Designing a minibinder against an IS200/IS605 family transposase

The target, a transposase from an unclassified Chamaesiphon: MPSNFTRIYIHHIWSTWDRQPMLIPEVRDAVYKVIREECKSLKCEVIRIGGISDHIHLLATLNPTISLADFVKQVKGSSSHFINQEIQPDFLFKWQGSYGALTVSKSGVDDLCEYIDGQEEHHRRKSLIPDWEPI

The starting binder, 94 residues long: QETPEELVIRAFMDIFKLMKAKAKSNPNLSEEEYEKRMEELSKIGQKIMKEIVAEVEKLVENQPEGESEEELMEKLEKVYNEKMEEFEELLEKQ

Structure prediction before any mutation:
């Protein structure tokens, strides 16, 4: 019986349009919810989501049947559509078109999760890890 | 106690509140004219917001050793007040 084993961890990073602080609490909560739902439908397991008001970090597995570009396009598209149609904040929510994506070893997952969990503190204390802030 | 990120979010929301109030002050706008008006005001608001973010980042990055969190937040509040006054003045010209 043919079976495949894959364990592919991707650290995704992308920002709001023009780095405007659009991820206000209500919007940020809704964006994270949609991202989790989209990842589930794409068969990509979410391990951590975090960020501050102008960008997100997503650590997830990659379903090898889809490309990185298609994954990001679908997740960005679904989340921005939901925010503008259902949440309807006082502004037009929009992602920047670019994205970062980095592979992560299994042994690096826990350290990255801690980094993602502490995003506000890292930005405040200037303890950013440059390789994990590609954009 | 408010953080620098929370102050930046507060500024963003306050700028949008001022823009909406300015656009609604003209009762004769159609829906299309209102949306175009909001788009125009948004360009001004985005510029002010980028300036606020830049000043906040500068002050956080260059915080003197030994400066308290409360002292930093006082400086950030001054930036907020100055930029909101500037934005209100720009809105008056609209």
């Amino acid at each position: 019986m043919p079976s495949n084993f894959t364990r592919i961890y991707i650290h995704h990073i992308w920002s709001t349009w023009d780095r405007q602080p659009m991820l206000i609490p209500e919007v940020r909560d809704a964006v994270y919810k949609v991202i989790r739902e989209e990842c589930k439908s794409l068969k990509c397991e979410v391990i951590r989501i975090g960020g501050i008001s102008d960008h997100i970090h997503l650590l997830a597995t990659l379903n090898p049947t889809i490309s990185l570009a298609d994954f990001v396009k679908q997740v960005k598209g679904s989340s921005s559509h939901f925010i503008n149609q259902e949440i309807q904040p006082d502004f037009l929510f929009k992602w920047q078109g670019s994205y970062g994506a980095l592979t992560v070893s299994k042994s690096g997952v826990d350290d990255l999760c801690e980094y993602i969990d502490g995003q506000e503190e890292h930005h405040r204390r200037k303890s950013l890890i440059p390789d994990w802030e590609p954009i | 106690q408010e953080t620098p990120e929370e102050l930046v979010i507060r500024a963003f929301m306050d700028i949008f509140k001022l823009m909406k109030a300015k656009a609604k002050s003209n009762p004769n706008l159609s829906e299309e004219e209102y949306e175009k008006r909001m788009e125009e005001l948004s360009k001004i608001g985005q510029k002010i917001m980028k300036e606020i973010v830049a000043e906040v980042e500068k002050l956080v990055e260059n915080q003197p050793e030994g400066e308290s969190e409360e002292e930093l937040m006082e400086k950030l509040e001054k930036v907020y007040n100055e930029k909101m006054e500037e934005f209100e003045e720009l809105l008056e010209k609209q």

The site consists mostly of loops. Target W17, P21, M22, I24 and F91 offer nonpolar surface, while target D18, Q20, S53 and D90 supply polar groups. The site also takes in target I52, on a strand, and target E120, R124 and K126. The binder meets it mainly with helices 1 and 2.

All structures and binding changes here are computational predictions, not observations. Each step modifies the current lead, the best design so far. Residues belong to the binder unless marked as the target's.

1. From what the model says, E5->K likely diminishes binding. In helix 1, E5 forms a salt bridge with target R28, rests against target I52 and hydrogen bonds to the backbone of target S53. The variant cannot be placed reliably, but a positive charge plausibly suits this arrangement poorly. E5 stays.

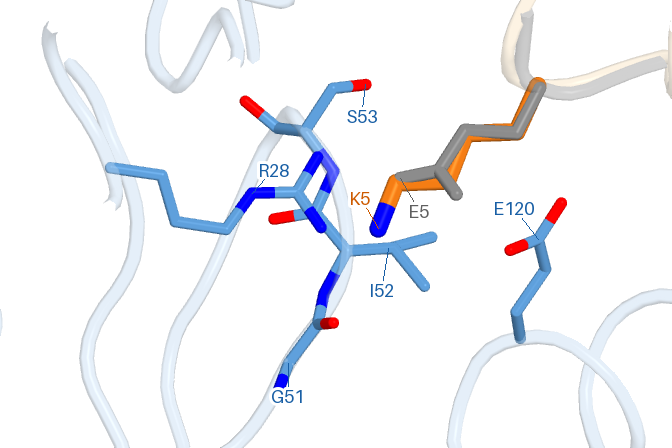
E5->K overlaid on the earlier pose near target R28, I52, S53 and E120, with the old side chain gray, the new one orange and target residues blue. Each close-up shows one of several predicted models, with close polar atoms joined by dashes; the text goes by what most predictions agree on, which may be fewer bonds.

2. When M49->F is introduced, the predicted complex is weaker. M49, in helix 2, lies against target P21. The variant's pose is uncertain, so we can only infer that a rigid ring fits here less well than flexible methionine. M49 stays.

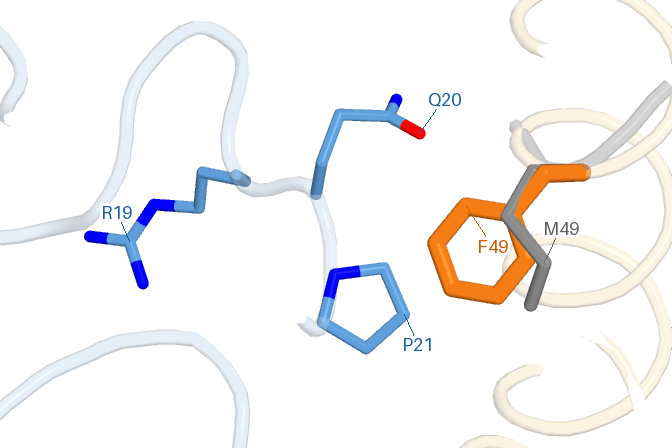
M49->F overlaid on the earlier pose, beside target R19, Q20 and P21.

3. With F16->N and E61->R, predicted binding improves greatly over the current lead. In helix 1, F16 lay against target D90 and F91, which asparagine only grazes. In helix 2, R61 keeps the backbone hydrogen bond with target K126 but loses the packing. A small polar residue may be a better neighbor for acidic target D90, though neither change is tested alone. Both carry forward.

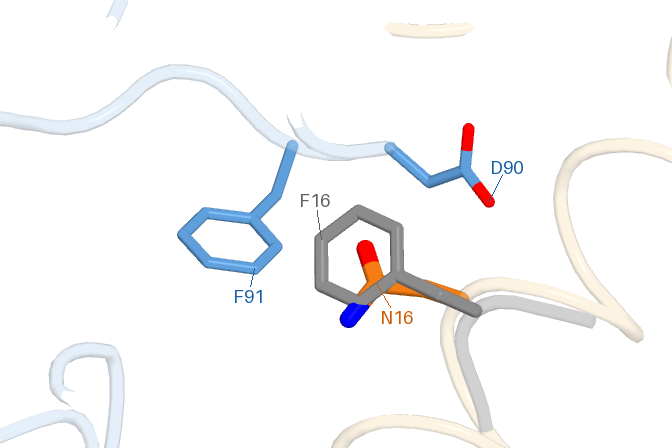
F16->N beside target D90 and F91.

4. Should K50->A and R61->E be adopted, the target is expected to be held more weakly. Alanine removes the packing and salt bridge that K50, in helix 2, makes with target D18. E61 touches target K126 without the hydrogen bond. Either loss could matter, and neither change is kept.

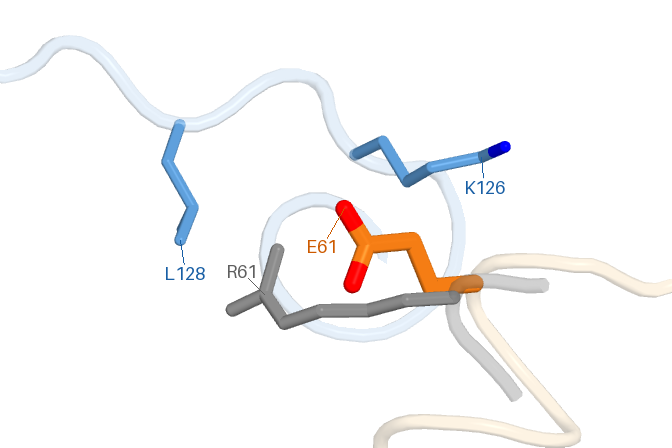
R61->E beside target K126 and L128.

5. For F12->E with M49->W, the computed verdict is strongly unfavorable. F12, in helix 1, nestles against target P21, M22 and F91, and M49 against target Q20 and P21. No dependable pose emerges. A charge on this nonpolar patch is probably costly, and tryptophan may crowd its edge. Both are dropped.

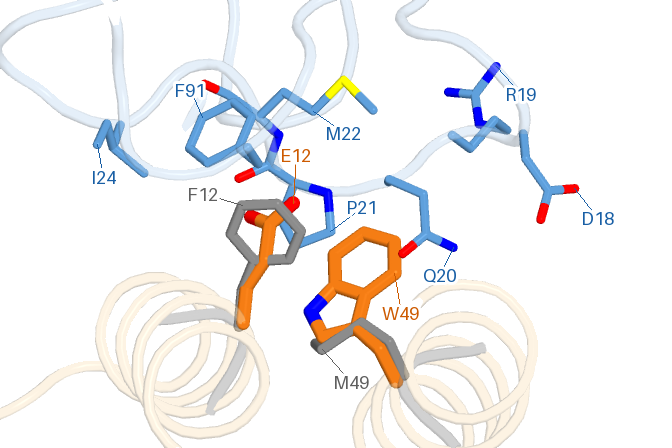
F12->E and M49->W overlaid on the earlier pose, near target Q20, P21, M22 and F91.

6. According to the model, M13->F with R61->W likely diminishes binding a great deal. F13, in helix 1, meets target I24 as methionine did, and W61 keeps the backbone hydrogen bond to target K126 while adding packing. These contacts do not explain the loss. The current lead stands.

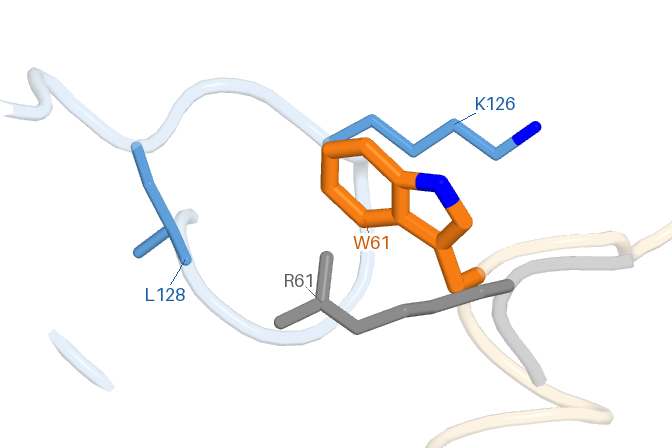
R61->W beside target K126 and L128.

7. When V8->K is introduced, the modelled complex is tighter. V8, in helix 1, sat against target P21, whereas lysine only brushes target P21 and S53. Nearby, E5 gains a hydrogen bond to target S53 and loses its salt bridge with target R28. The benefit may therefore be indirect, arising from how E5 settles. K8 carries forward.

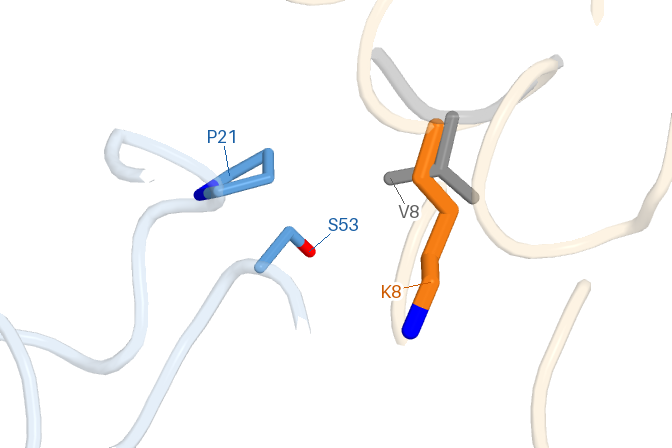
V8->K beside target P21 and S53.

8. With F12->L and Q46->V, predicted binding deteriorates sharply. L12 still reaches target P21, M22 and F91, and V46, in helix 2, still meets target W17. However, M13 shifts from target I24 to target D90, against which K20 no longer packs. Smaller side chains may keep the same partners yet cover them less fully. Neither change is kept.

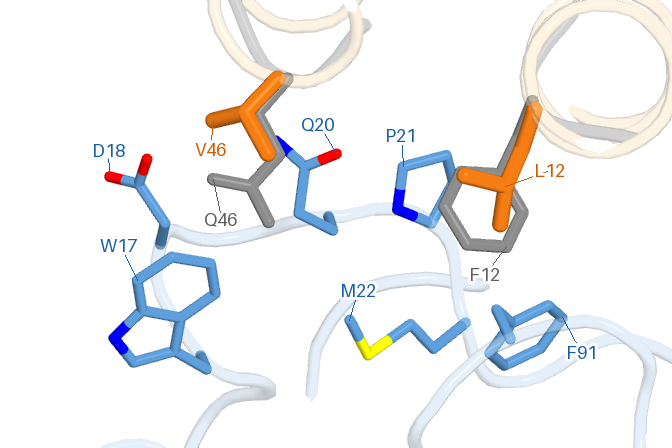
F12->L and Q46->V among target W17, P21, M22 and F91.

9. Should M13->W and R61->K be adopted, the predicted hold on the target is far weaker. M13 now touches target I24 and F91, while tryptophan reaches only the former. K61 preserves the backbone hydrogen bond with target K126. As in step 6, a ring at 13 accompanies the loss of R61, so the causes cannot be separated. Both are dropped.

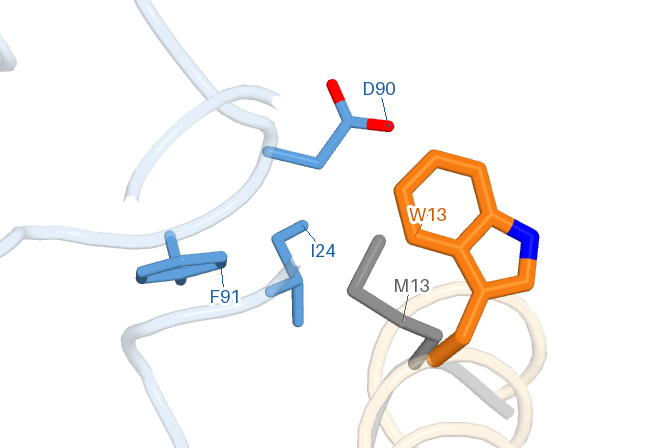
M13->W beside target I24, D90 and F91.

10. For E5->R with K20->Y, the modelled verdict is strongly unfavorable. E5 hydrogen bonds to target S53 and lies against target I52 and E120, while K20, in helix 1, leans on target D90. The variant has no trustworthy pose. Reversing the charge at 5 echoes step 1, though removing a positive charge near target D90 may also hurt. The current lead stands.

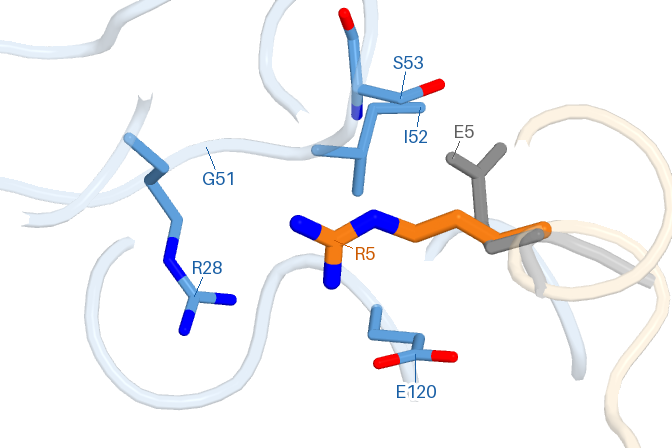
E5->R overlaid on the earlier pose, near target R28, I52, S53 and E120.

11. From what the model says, F12->V with N16->I likely weakens binding severely. The new contacts cannot be assigned with confidence. Valine is probably too short to span target P21, M22 and F91 as F12 does, and isoleucine returns a nonpolar group to the neighborhood of target D90. Neither is kept.

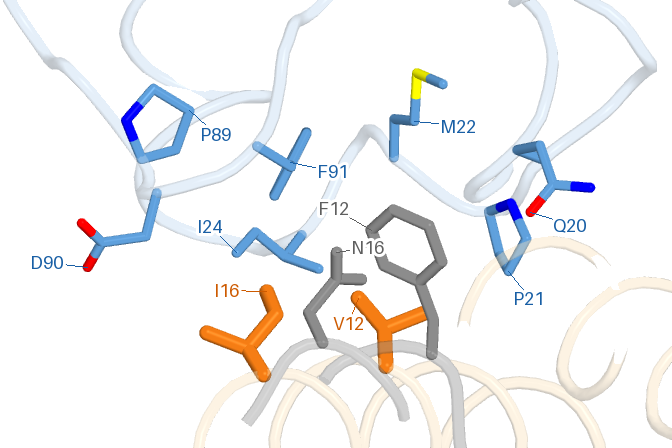
F12->V and N16->I near target P21, M22, D90 and F91.

12. When Q46->R and V53->M are introduced, the predicted complex is tighter. Q46 touched only target W17; arginine also reaches target Q20 and forms a salt bridge with target D18. Further along helix 2, V53 had no stable contact, while methionine extends to target P21. Longer side chains plausibly close gaps at both positions, and both carry forward.

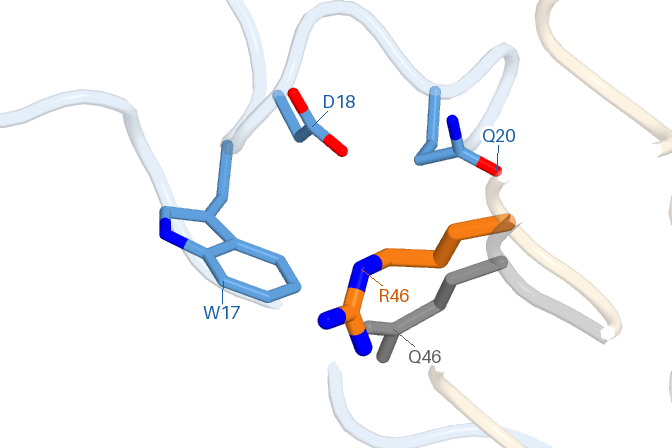
Q46->R beside target W17, D18 and Q20.

13. With E5->Y and R61->Q, computed binding falls far below that of the current lead. Tyrosine loses the hydrogen bonds to target S53 and only skims target I52 and E120, while I9 also parts from target S53. Q61 rests against target K126 as arginine did. The contacts point toward position 5, without isolating it. Both are dropped.

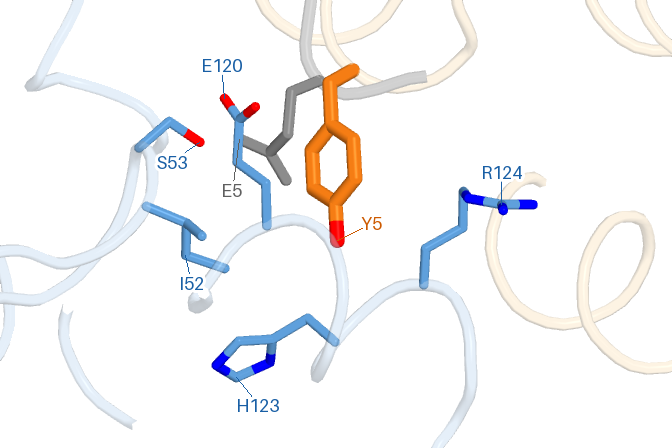
E5->Y near target I52, S53 and E120.

14. Should F12->W and M49->G be adopted, the target is expected to be held much more weakly. W12 keeps the partners of F12 and adds a hydrogen bond to target Q20, and Q63 gains one to target R124. Glycine, however, gives up target Q20 and P21, and R46 and K50 stop packing against target D18. Glycine may loosen helix 2, or the larger ring may displace it. Neither is kept.

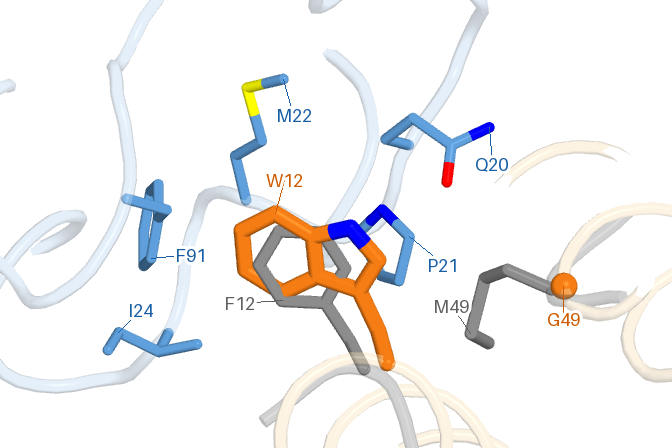
F12->W and M49->G near target Q20, P21, M22 and F91.

15. For V60->Y with E69->D, the predicted verdict is about neutral. In helix 2, Y60 retains contact with target R124 and adds target H123 and a backbone hydrogen bond to target K126. In helix 3, D69 preserves the salt bridge with target R124. Extra contacts need not improve a design, and the current lead stands.

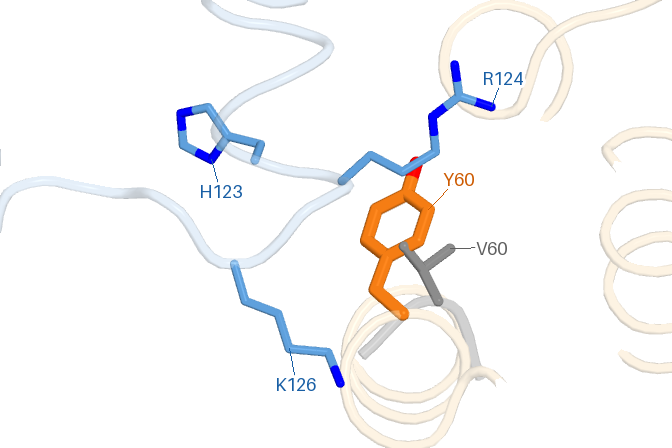
V60->Y beside target H123, R124 and K126.

16. According to the model, M19->V with R46->Y likely enhances binding. Position 19, in helix 1, has no lasting target contact in either form. Y46 gives up the salt bridge with target D18 but lies against target W17, Q20 and M22, with a backbone hydrogen bond to target Q20. F12 gains target Q20 and N16 settles against target D90, while M13 loses target F91 and V60 loses target R124. Tyrosine plausibly suits this partly nonpolar loop, though V19 may contribute indirectly. Both carry forward.

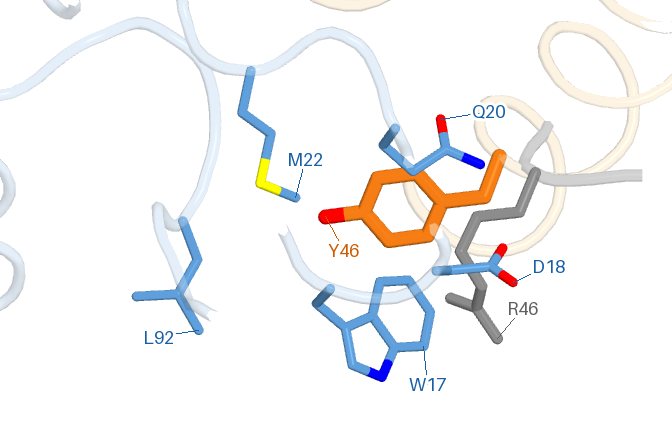
R46->Y beside target W17, D18, Q20 and M22.

17. When K50->L is introduced, the computed complex is weaker. Leucine loses the salt bridge with target D18 and scarcely reaches target D18 or Q20. Y46 now hydrogen bonds to target D18, giving up target M22 and its bond to target Q20, and F12 also leaves target Q20. By pairing with the aspartate, lysine may help keep its neighbors in place. K50 stays.

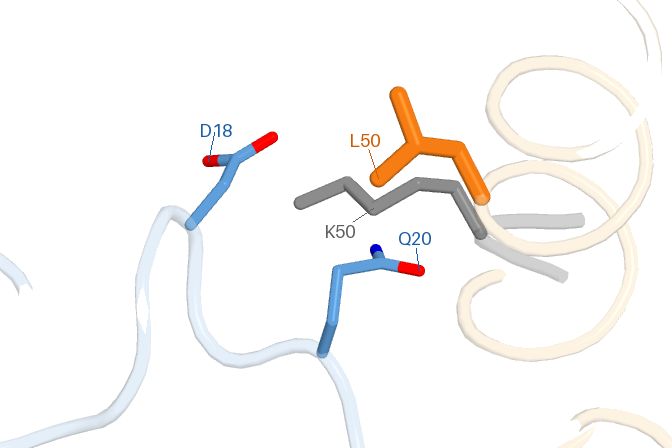
K50->L beside target D18 and Q20.

The best design carries V8->K, F16->N, M19->V, Q46->Y, V53->M and E61->R. Its interface is confidently modelled, and it is predicted to bind far better than the start.

Its sequence: QETPEELKIRAFMDINKLVKAKAKSNPNLSEEEYEKRMEELSKIGYKIMKEIMAEVEKLVRNQPEGESEEELMEKLEKVYNEKMEEFEELLEKQ

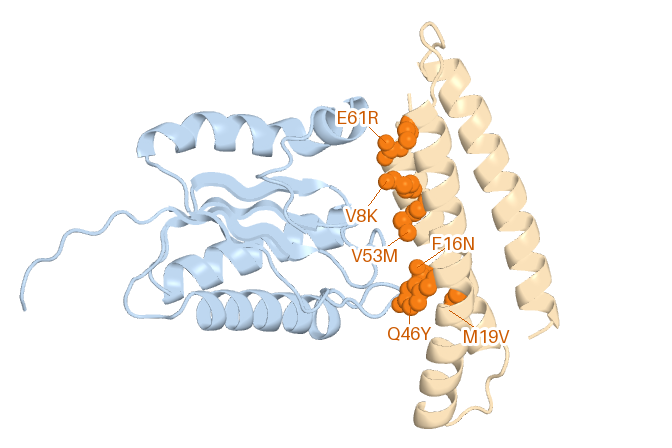
The whole final complex, with the target pale blue, the binder pale orange and side chains that differ from the start as orange spheres.

What does this target want? The predictions favor close nonpolar packing on its loops: F12 against target P21, M22 and F91, aliphatic I9 and flexible M13 against target I24, methionines at 49 and 53 against target Q20 and P21, and tyrosine at 46 against target W17, Q20 and M22. Around this core they favor polar partners: E5 for target S53, K50 for target D18, N16 and K20 for target D90, R61 for target K126 and an acid at 69 for target R124. They also prefer lysine to valine at 8.

Single changes argue against lysine at 5, phenylalanine at 49 and leucine at 50. Paired changes argue, less certainly, against replacing F12 or R61, and against arginine or tyrosine at 5, rings at 13, and glycine or tryptophan at 49.